The target was V-type ATP synthase subunit F from unclassified Candidatus Altiarchaeales.

Target sequence: MAKLYVIGDLLTIRGLELAGVKESYIANRADALQIFEEVLQKTGEEDIIAVGHSVFDEVKEKIKKADRIVVEIPDITGAGEDKTSALIKSAVGRDVGM

Starting nanobody, numbered sequentially along the chain: QVQLVESGGGSVQAGGSLRLSCAASGYSLSNAIVGWFRQAPGKEREGVAALLYLEGSTYYADSVKGRFTVSLDNAKNTVYLQMNSLKPEDTALYYCAATFKVNTDLLLPGNYTYWGQGTQVTVSA

The predicted pose of the binder on its target:
Amino acid sequence: MAKLYVIGDLLTIRGLELAGVKESYIANRADALQIFEEVLQKTGEEDIIAVGHSVFDEVKEKIKKADRIVVEIPDITGAGEDKTSALIKSAVGRDVGM
Amino acid sequence: QVQLVESGGGSVQAGGSLRLSCAASGYSLSNAIVGWFRQAPGKEREGVAALLYLEGSTYYADSVKGRFTVSLDNAKNTVYLQMNSLKPEDTALYYCAATFKVNTDLLLPGNYTYWGQGTQVTVSA
């Protein structure tokens, strides 16, 4: 069963209303790599890791080596829907519906 | 790696006060969720208080509400537990802990990743 893991700054997490996601992690640029590695240890290949725009560049190189589905959460100031936001909403629906 | 060191424990008479400190290295506590836990002899470790500093959110076990206050000194990267009106049943080994995981019960020890070694608090009748 695929699960959604969210890593981002607090504003990103709260602004996207991901409160129903069991695995939400606060990160800033200084700790993003450590948090991402912690999440990798908890995830399987079928899980989705969504990483906030503000910290995404910090984990880019590690993403290349990870065998995981990783998506970027766009900047919260761009509130319109996009493909990444739709994917996150779909994954949240599956996680809570399971 | 996050390292947490508690201090400020000791013995006090019932009705007294103590302030526990938890100093961190390897990470800024203002970006974490910090919890205080305690374990009395023969009992399970239980949540006492938690702080999500970025939101200004605090959480307390019912048994300590109104008596204990959690706070953070960002400049010192140190979180405090001010314990007032202490009772003999507050006697325990007190731990600080940290996590980056939100949207969970912040008073459950299983949700915390990093732990200090504990400081003893003894409250005599």

All structures and effects here were computed rather than measured, with each outcome resting on how a structure prediction model rated the interface.

The first mutant combined Tyr27Asp in CDR1, Leu52Phe in CDR2 and Phe100Leu in CDR3, and ranked far lower than the starting nanobody, which remained the baseline. Tyr27 had hydrogen-bonded to target Asp31, while Phe100 had rested against target Ile35 and paired backbones with target Ile26. Leu52 had made little contact. No reliable pose emerged, though an aspartate facing target Asp31 may have been repelled.

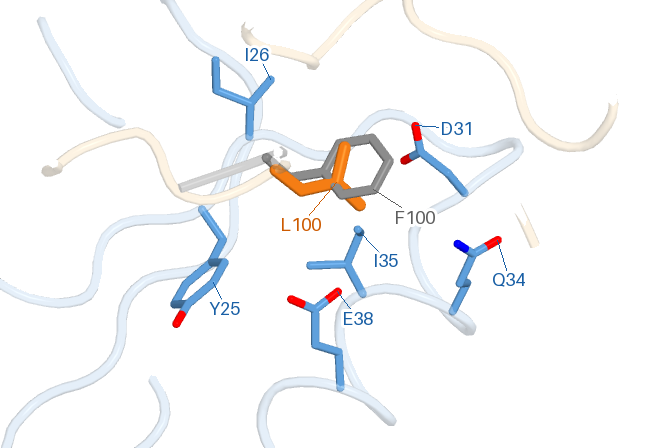
Phe100Leu is overlaid on the baseline pose near target Ile26 and Ile35, with the old side chain gray, the new one orange and target residues blue. Dashes in these pictures mark polar contacts in a single prediction; a bond that most other predictions lack is treated as absent in the text.

Thr104Asp, in CDR3, was expected to reduce affinity sharply. The threonine had held no consistent contact with the target and the mutant could not be placed with confidence, so the contacts left this result unexplained.

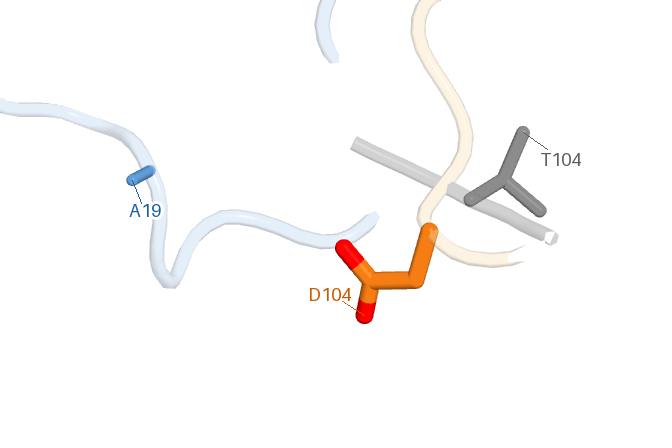
Thr104Asp is overlaid on the baseline pose near target Ala19.

Val102Ala, in the same loop, ranked far lower. The valine had nestled against target Ile13, Ser24 and Ile26, with a backbone hydrogen bond to that serine. The mutant's pose was uncertain, but alanine's single methyl group was probably too small for this site.

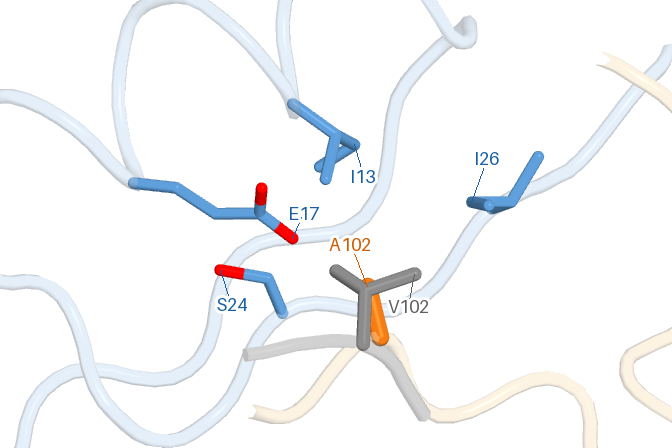
Val102Ala is shown with target Ile13, Glu17, Ser24 and Ile26.

Asn31Ser in CDR1, together with Phe100Tyr and Val102Asp, was expected to enhance affinity and became the baseline. Where Asn31 had only grazed the surface, the smaller serine fitted against target Ile26 and Ala27 and hydrogen-bonded to target Asn28 and Asp31. Tyr100 kept phenylalanine's contacts and added a hydrogen bond to target Gln34. Asp102 preserved the backbone bond and formed a salt bridge with target Arg14, despite lying near the negative charge of target Glu17. Elsewhere, binder Asn103 lost its bond to that arginine, while Tyr27 and Ser30 gained contacts. No single mutation could be credited.

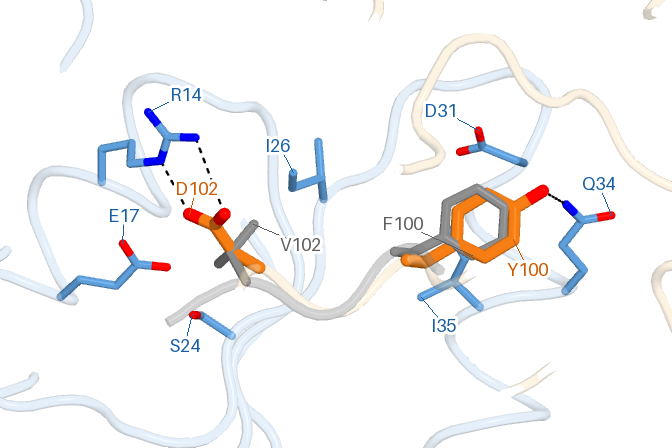
Val102Asp and Phe100Tyr are shown with target Arg14, Glu17, Ile26, Gln34 and Ile35.

Ser28Asn, in CDR1, ranked lower than this new baseline. Neither side chain made much contact, but the neighbors changed: Tyr27 came away from target Gln34, Ser30 from target Asn28 and Ser31 from target Ile26. Gly26 gained a backbone bond to target Gln34, apparently too little to offset the disturbance to the loop.

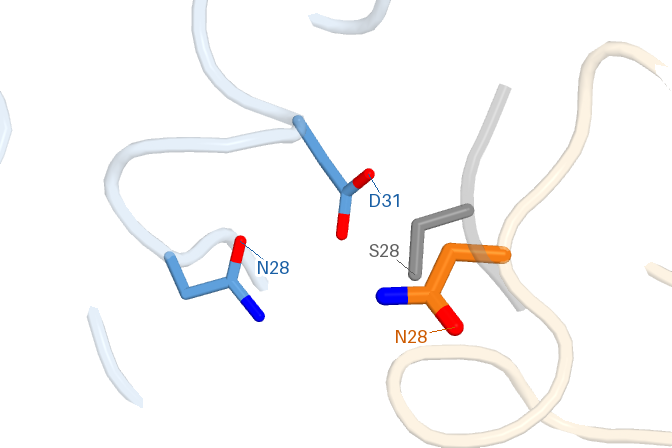
Ser28Asn is shown beside target Asn28 and Asp31.

Ser30Glu, also in CDR1, ranked higher and was carried forward. The glutamate gave up serine's hydrogen bond to target Asn28, while binder Ile33 settled against target Ile26. That hydrophobic contact may have outweighed the lost bond, which would make the benefit indirect.

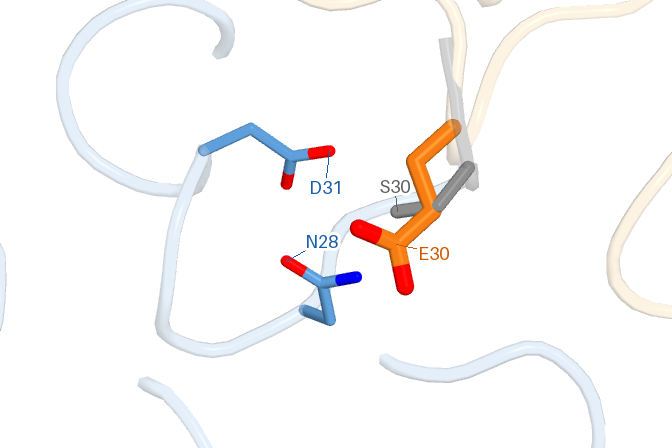
Ser30Glu is shown beside target Asn28 and Asp31.

Tyr114Gln, in CDR3, was expected to reduce affinity greatly. In the baseline, the tyrosine lay against target Glu38 and hydrogen-bonded to it, whereas glutamine found no lasting partner. Binder Ile33, Leu52 and Asp102 also lost packing, although Tyr100 gained some against target Asp31. In this background, the ring seemed to steady the wider interface.

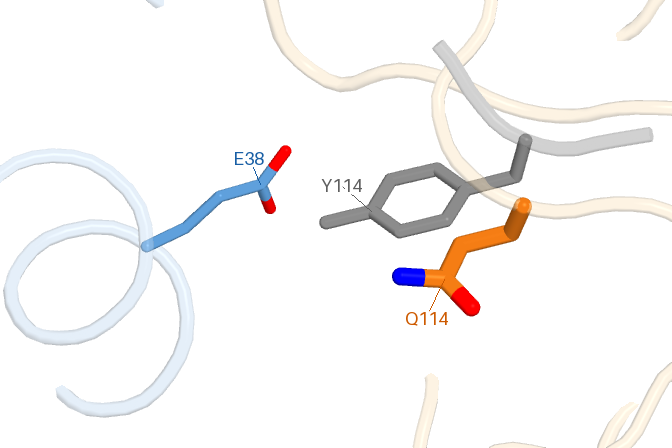
Tyr114Gln is shown with target Glu38.

The combination of Gly26Leu and Glu30Gln in CDR1 with Lys101Tyr in CDR3 ranked far lower. Positions 26 and 30 had only skimmed the target, but Lys101 had lain along target Glu23 and Tyr25 and bonded to the backbone of target Lys22. A rigid ring may have fitted there less well than flexible lysine, though no dependable pose was available to show it.

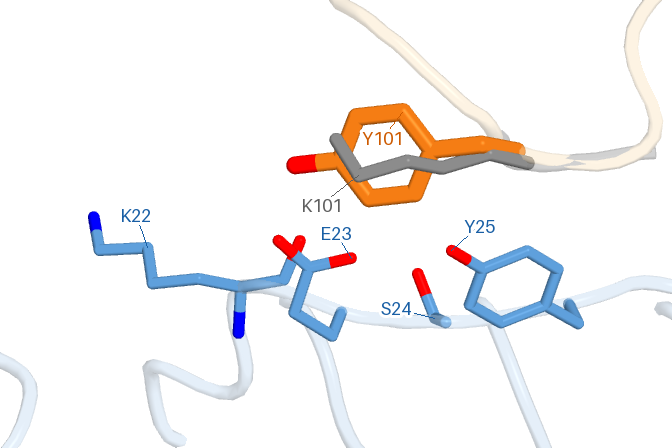
Lys101Tyr is overlaid on the baseline pose beside target Lys22, Glu23 and Tyr25.

A mutant carrying Glu55Tyr in CDR2, Tyr100Met and Lys101Val also ranked far lower, and its placement was unresolved. Tyrosine could not reproduce the salt bridge from Glu55 to target Arg14, methionine removed the ring beside target Ile35, and valine lacked lysine's reach. Any of these could have contributed.

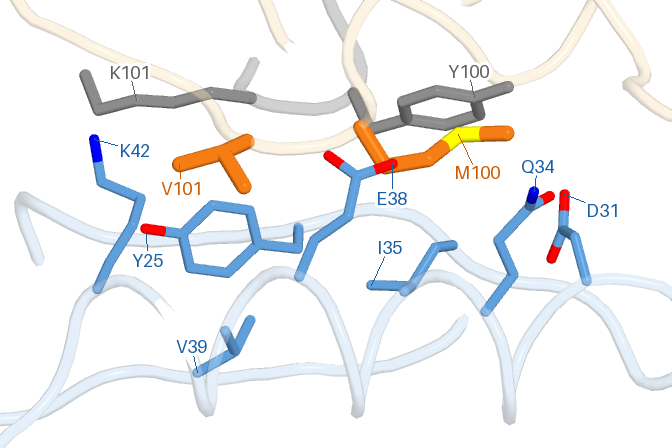
Tyr100Met and Lys101Val are shown with target Tyr25, Gln34, Ile35 and Glu38.

Ser28Asn was tried again, now alongside Glu30, and was expected to reduce affinity substantially. Gly26 again gained its backbone bond, but Tyr27 lost its packing against target Gln34, and both Ser31 and Ile33 lost theirs against target Ile26. The repeat suggested that a residue with little contact of its own can matter by shaping its loop.

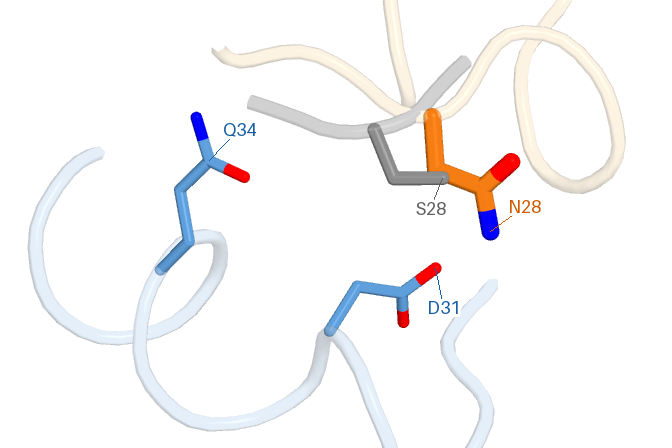
Ser28Asn is shown with target Asp31 and Gln34.

Together, Tyr27Asn, Asp102Pro and Tyr114Glu ranked far lower. With no trustworthy pose, the reasons could only be inferred. Proline lacked both the charge to pair with target Arg14 and the amide hydrogen often needed for backbone pairing, while Glu114 would have faced the like charge of target Glu38.

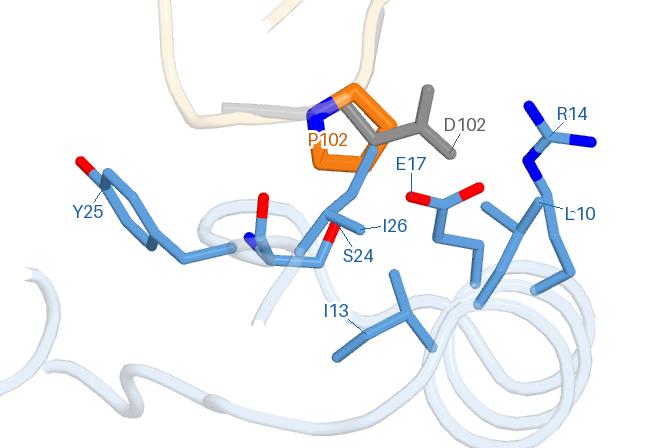
Asp102Pro is overlaid on the baseline pose near target Arg14, Glu17 and Ser24.

Tyr100Trp, Asp102Gln and Tyr114Phe were jointly expected to reduce affinity steeply. Although chemically modest, these mutations enlarged the ring beside target Ile35, neutralized a partner of target Arg14 and removed the hydroxyl that had probably bonded to target Glu38. The pose was uncertain, and their effects could not be separated.

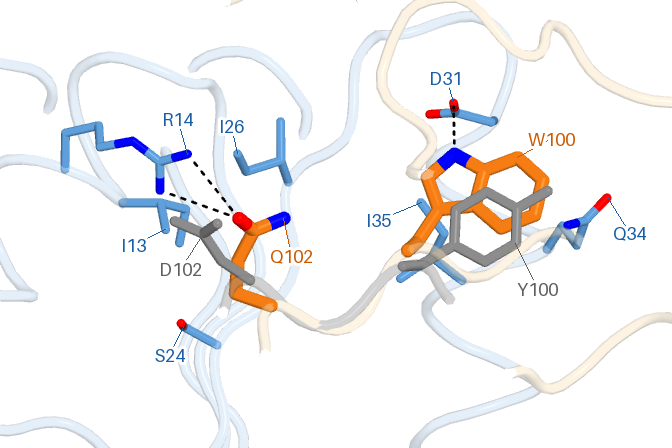
Asp102Gln and Tyr100Trp are shown with target Arg14, Ser24, Ile26 and Ile35.

With Tyr27His, Glu55Trp and Lys101Arg, the nanobody ranked far lower and had no well-defined position on the target. Arginine conserved the charge at 101, but tryptophan put a bulky neutral ring where glutamate had paired with target Arg14. Histidine may also have altered the packing against target Gln34.

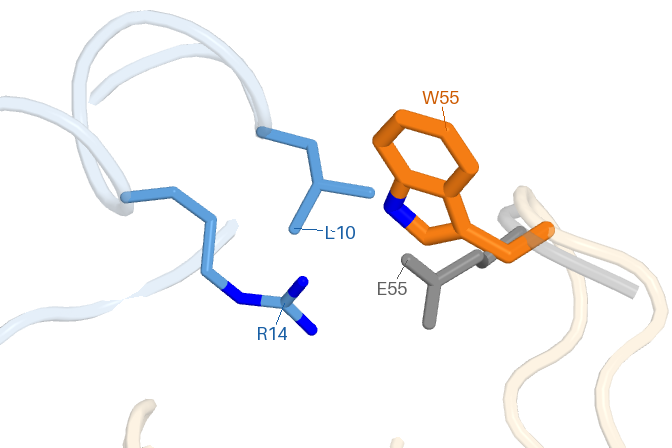
Glu55Trp is overlaid on the baseline pose beside target Leu10 and Arg14.

Ser31Met, Asp102Gly and Tyr114Trp gave a mutant that ranked far lower. Methionine was ill suited to replace serine's hydrogen bonds to target Asn28 and Asp31, glycine offered target Arg14 no side chain, and tryptophan added bulk near target Glu38. Without a firm pose, each remained only a possible cause.

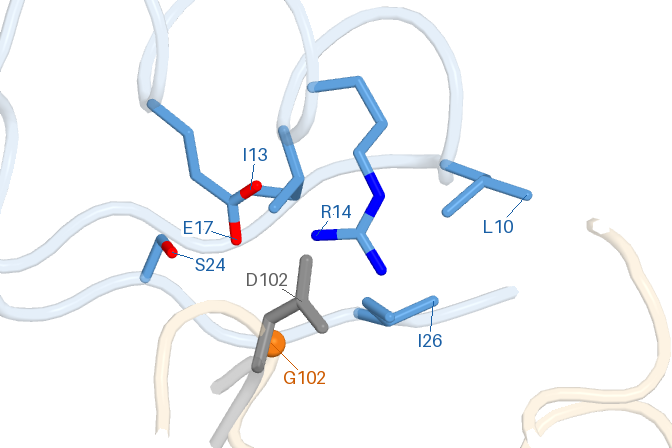
Asp102Gly is shown with target Arg14, Glu17, Ser24 and Ile26.

The set Tyr27Thr, Glu30Tyr and Glu55Gly was expected to reduce affinity by a wide margin. Glu30 had been peripheral, but Tyr27 had leaned on target Gln34, and Glu55 had engaged target Leu10 and Arg14. Shrinking those two side chains plausibly cost these contacts, though the modelled complex was too uncertain to tell.

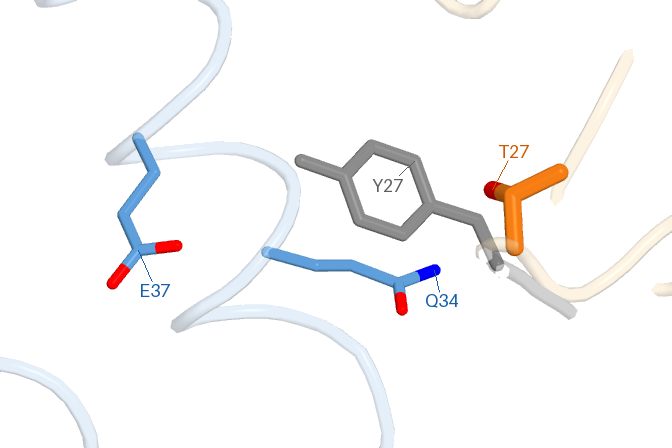
Tyr27Thr is overlaid on the baseline pose near target Gln34 and Glu37.

Gly26Lys with Leu52Phe and Glu55Asp ranked lower. Lys26 found no stable contact. Phe52 kept leucine's packing against target Leu10 and reached target Ile26, which binder Ile33 no longer packed against. Asp55 lost both the contact with target Leu10 and the salt bridge to target Arg14, suggesting that this position needed glutamate's length as well as its charge.

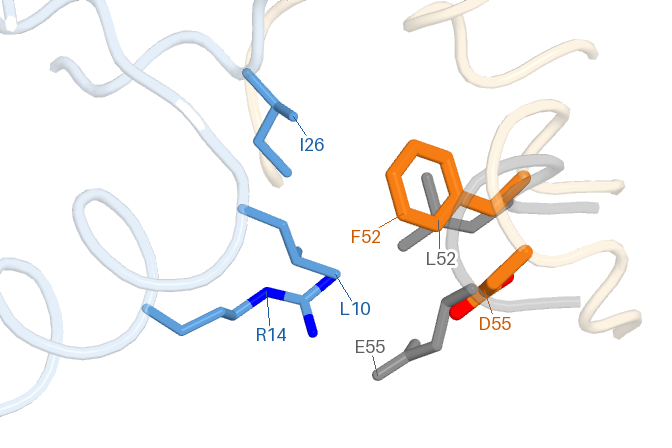
Leu52Phe and Glu55Asp are shown with target Leu10, Arg14 and Ile26.

Tyr100Arg, Thr104Asp and Tyr114Gln together were expected to enhance affinity, and all three entered the baseline. Arg100 kept the backbone pairing with target Ile26 and the packing against target Ile35. It added packing and another hydrogen bond at target Ile26, plus a salt bridge to target Asp31, as suited a long aliphatic chain with a charged tip. Neither Asp104 nor Gln114 held a consistent contact, so the bond to target Glu38 disappeared. In CDR1, Gly26 gained a backbone bond to target Gln34, while Tyr27 and Ser31 lost contacts. Thr104Asp and Tyr114Gln had each ranked far lower alone, so their effects appeared to depend on context. Arginine may have compensated, but it was never tested by itself.

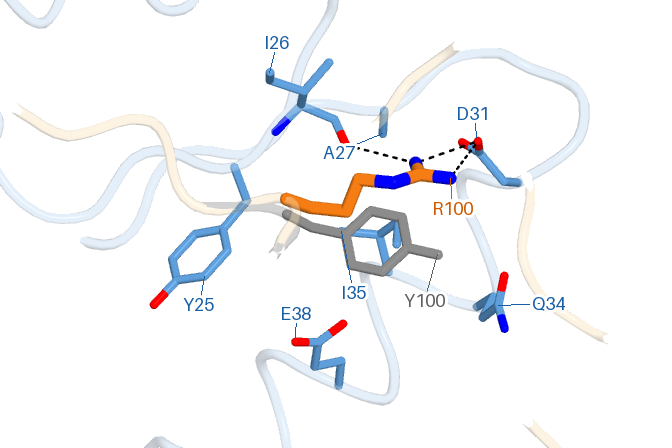
Tyr100Arg is shown with target Ile26, Asp31 and Ile35.

Leu54Ile in CDR2, combined with Lys101Met and Asp102Gln, ranked far lower than that baseline. Leu54 had rested against target Leu10, and Lys101 against target Tyr25. Losing the charge that paired Asp102 with target Arg14 was one plausible cause, but the accompanying mutations and an unreliable pose left the question open.

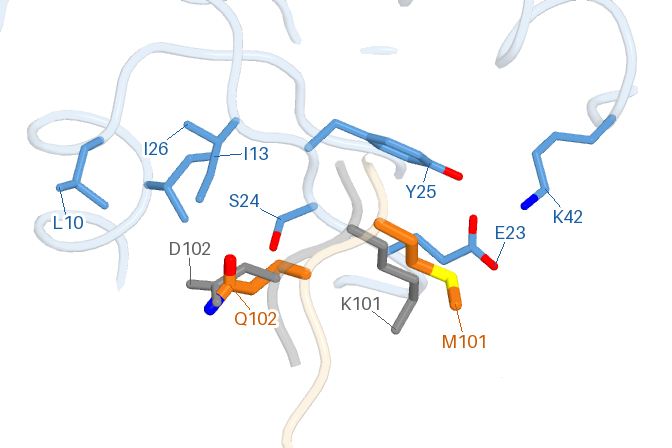
Asp102Gln and Lys101Met are shown with target Glu23, Ser24, Tyr25 and Ile26.

The best design overall carried Ser30Glu, Asn31Ser, Phe100Arg, Val102Asp, Thr104Asp and Tyr114Gln. It ranked far higher than the starting nanobody, and its interface was predicted with moderate confidence.

Final sequence: QVQLVESGGGSVQAGGSLRLSCAASGYSLESAIVGWFRQAPGKEREGVAALLYLEGSTYYADSVKGRFTVSLDNAKNTVYLQMNSLKPEDTALYYCAATRKDNDDLLLPGNYTQWGQGTQVTVSA

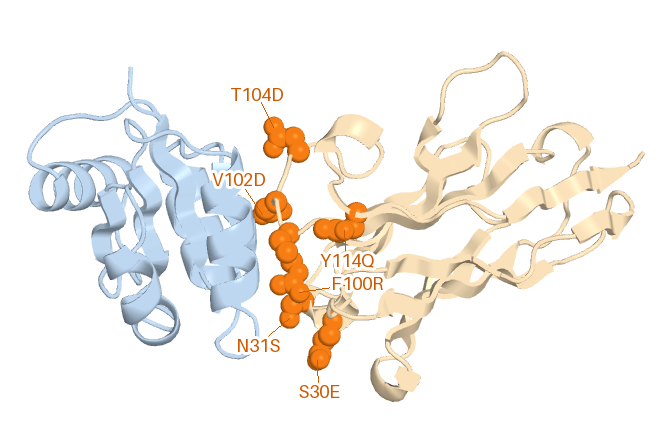
The final complex is shown with the target pale blue, the binder pale orange and the side chains that differ from the start as orange spheres.

The predictions favored a binder whose CDR3 paired backbones with the target strand, position 100 with target Ile26 and position 102 with target Ser24. The preferred combination had arginine at 100 to span target Ile35 and Asp31, lysine at 101 along target Tyr25, and aspartate at 102 facing target Arg14. In CDR2, they favored a glutamate at 55, long enough to reach the same arginine, and leucine at 54 against target Leu10. In CDR1, they favored a small hydrogen-bonding residue at 31 for target Asn28 and a hydrophobic one at 33 for target Ile26, a contact that appeared with glutamate at 30.

The predictions disfavored asparagine at 28, alanine at 102, and either Thr104Asp or Tyr114Gln alone. They also argued against replacing binder Tyr27, Glu55, Lys101 or Asp102, although that evidence came entirely from mutants with several changes at once.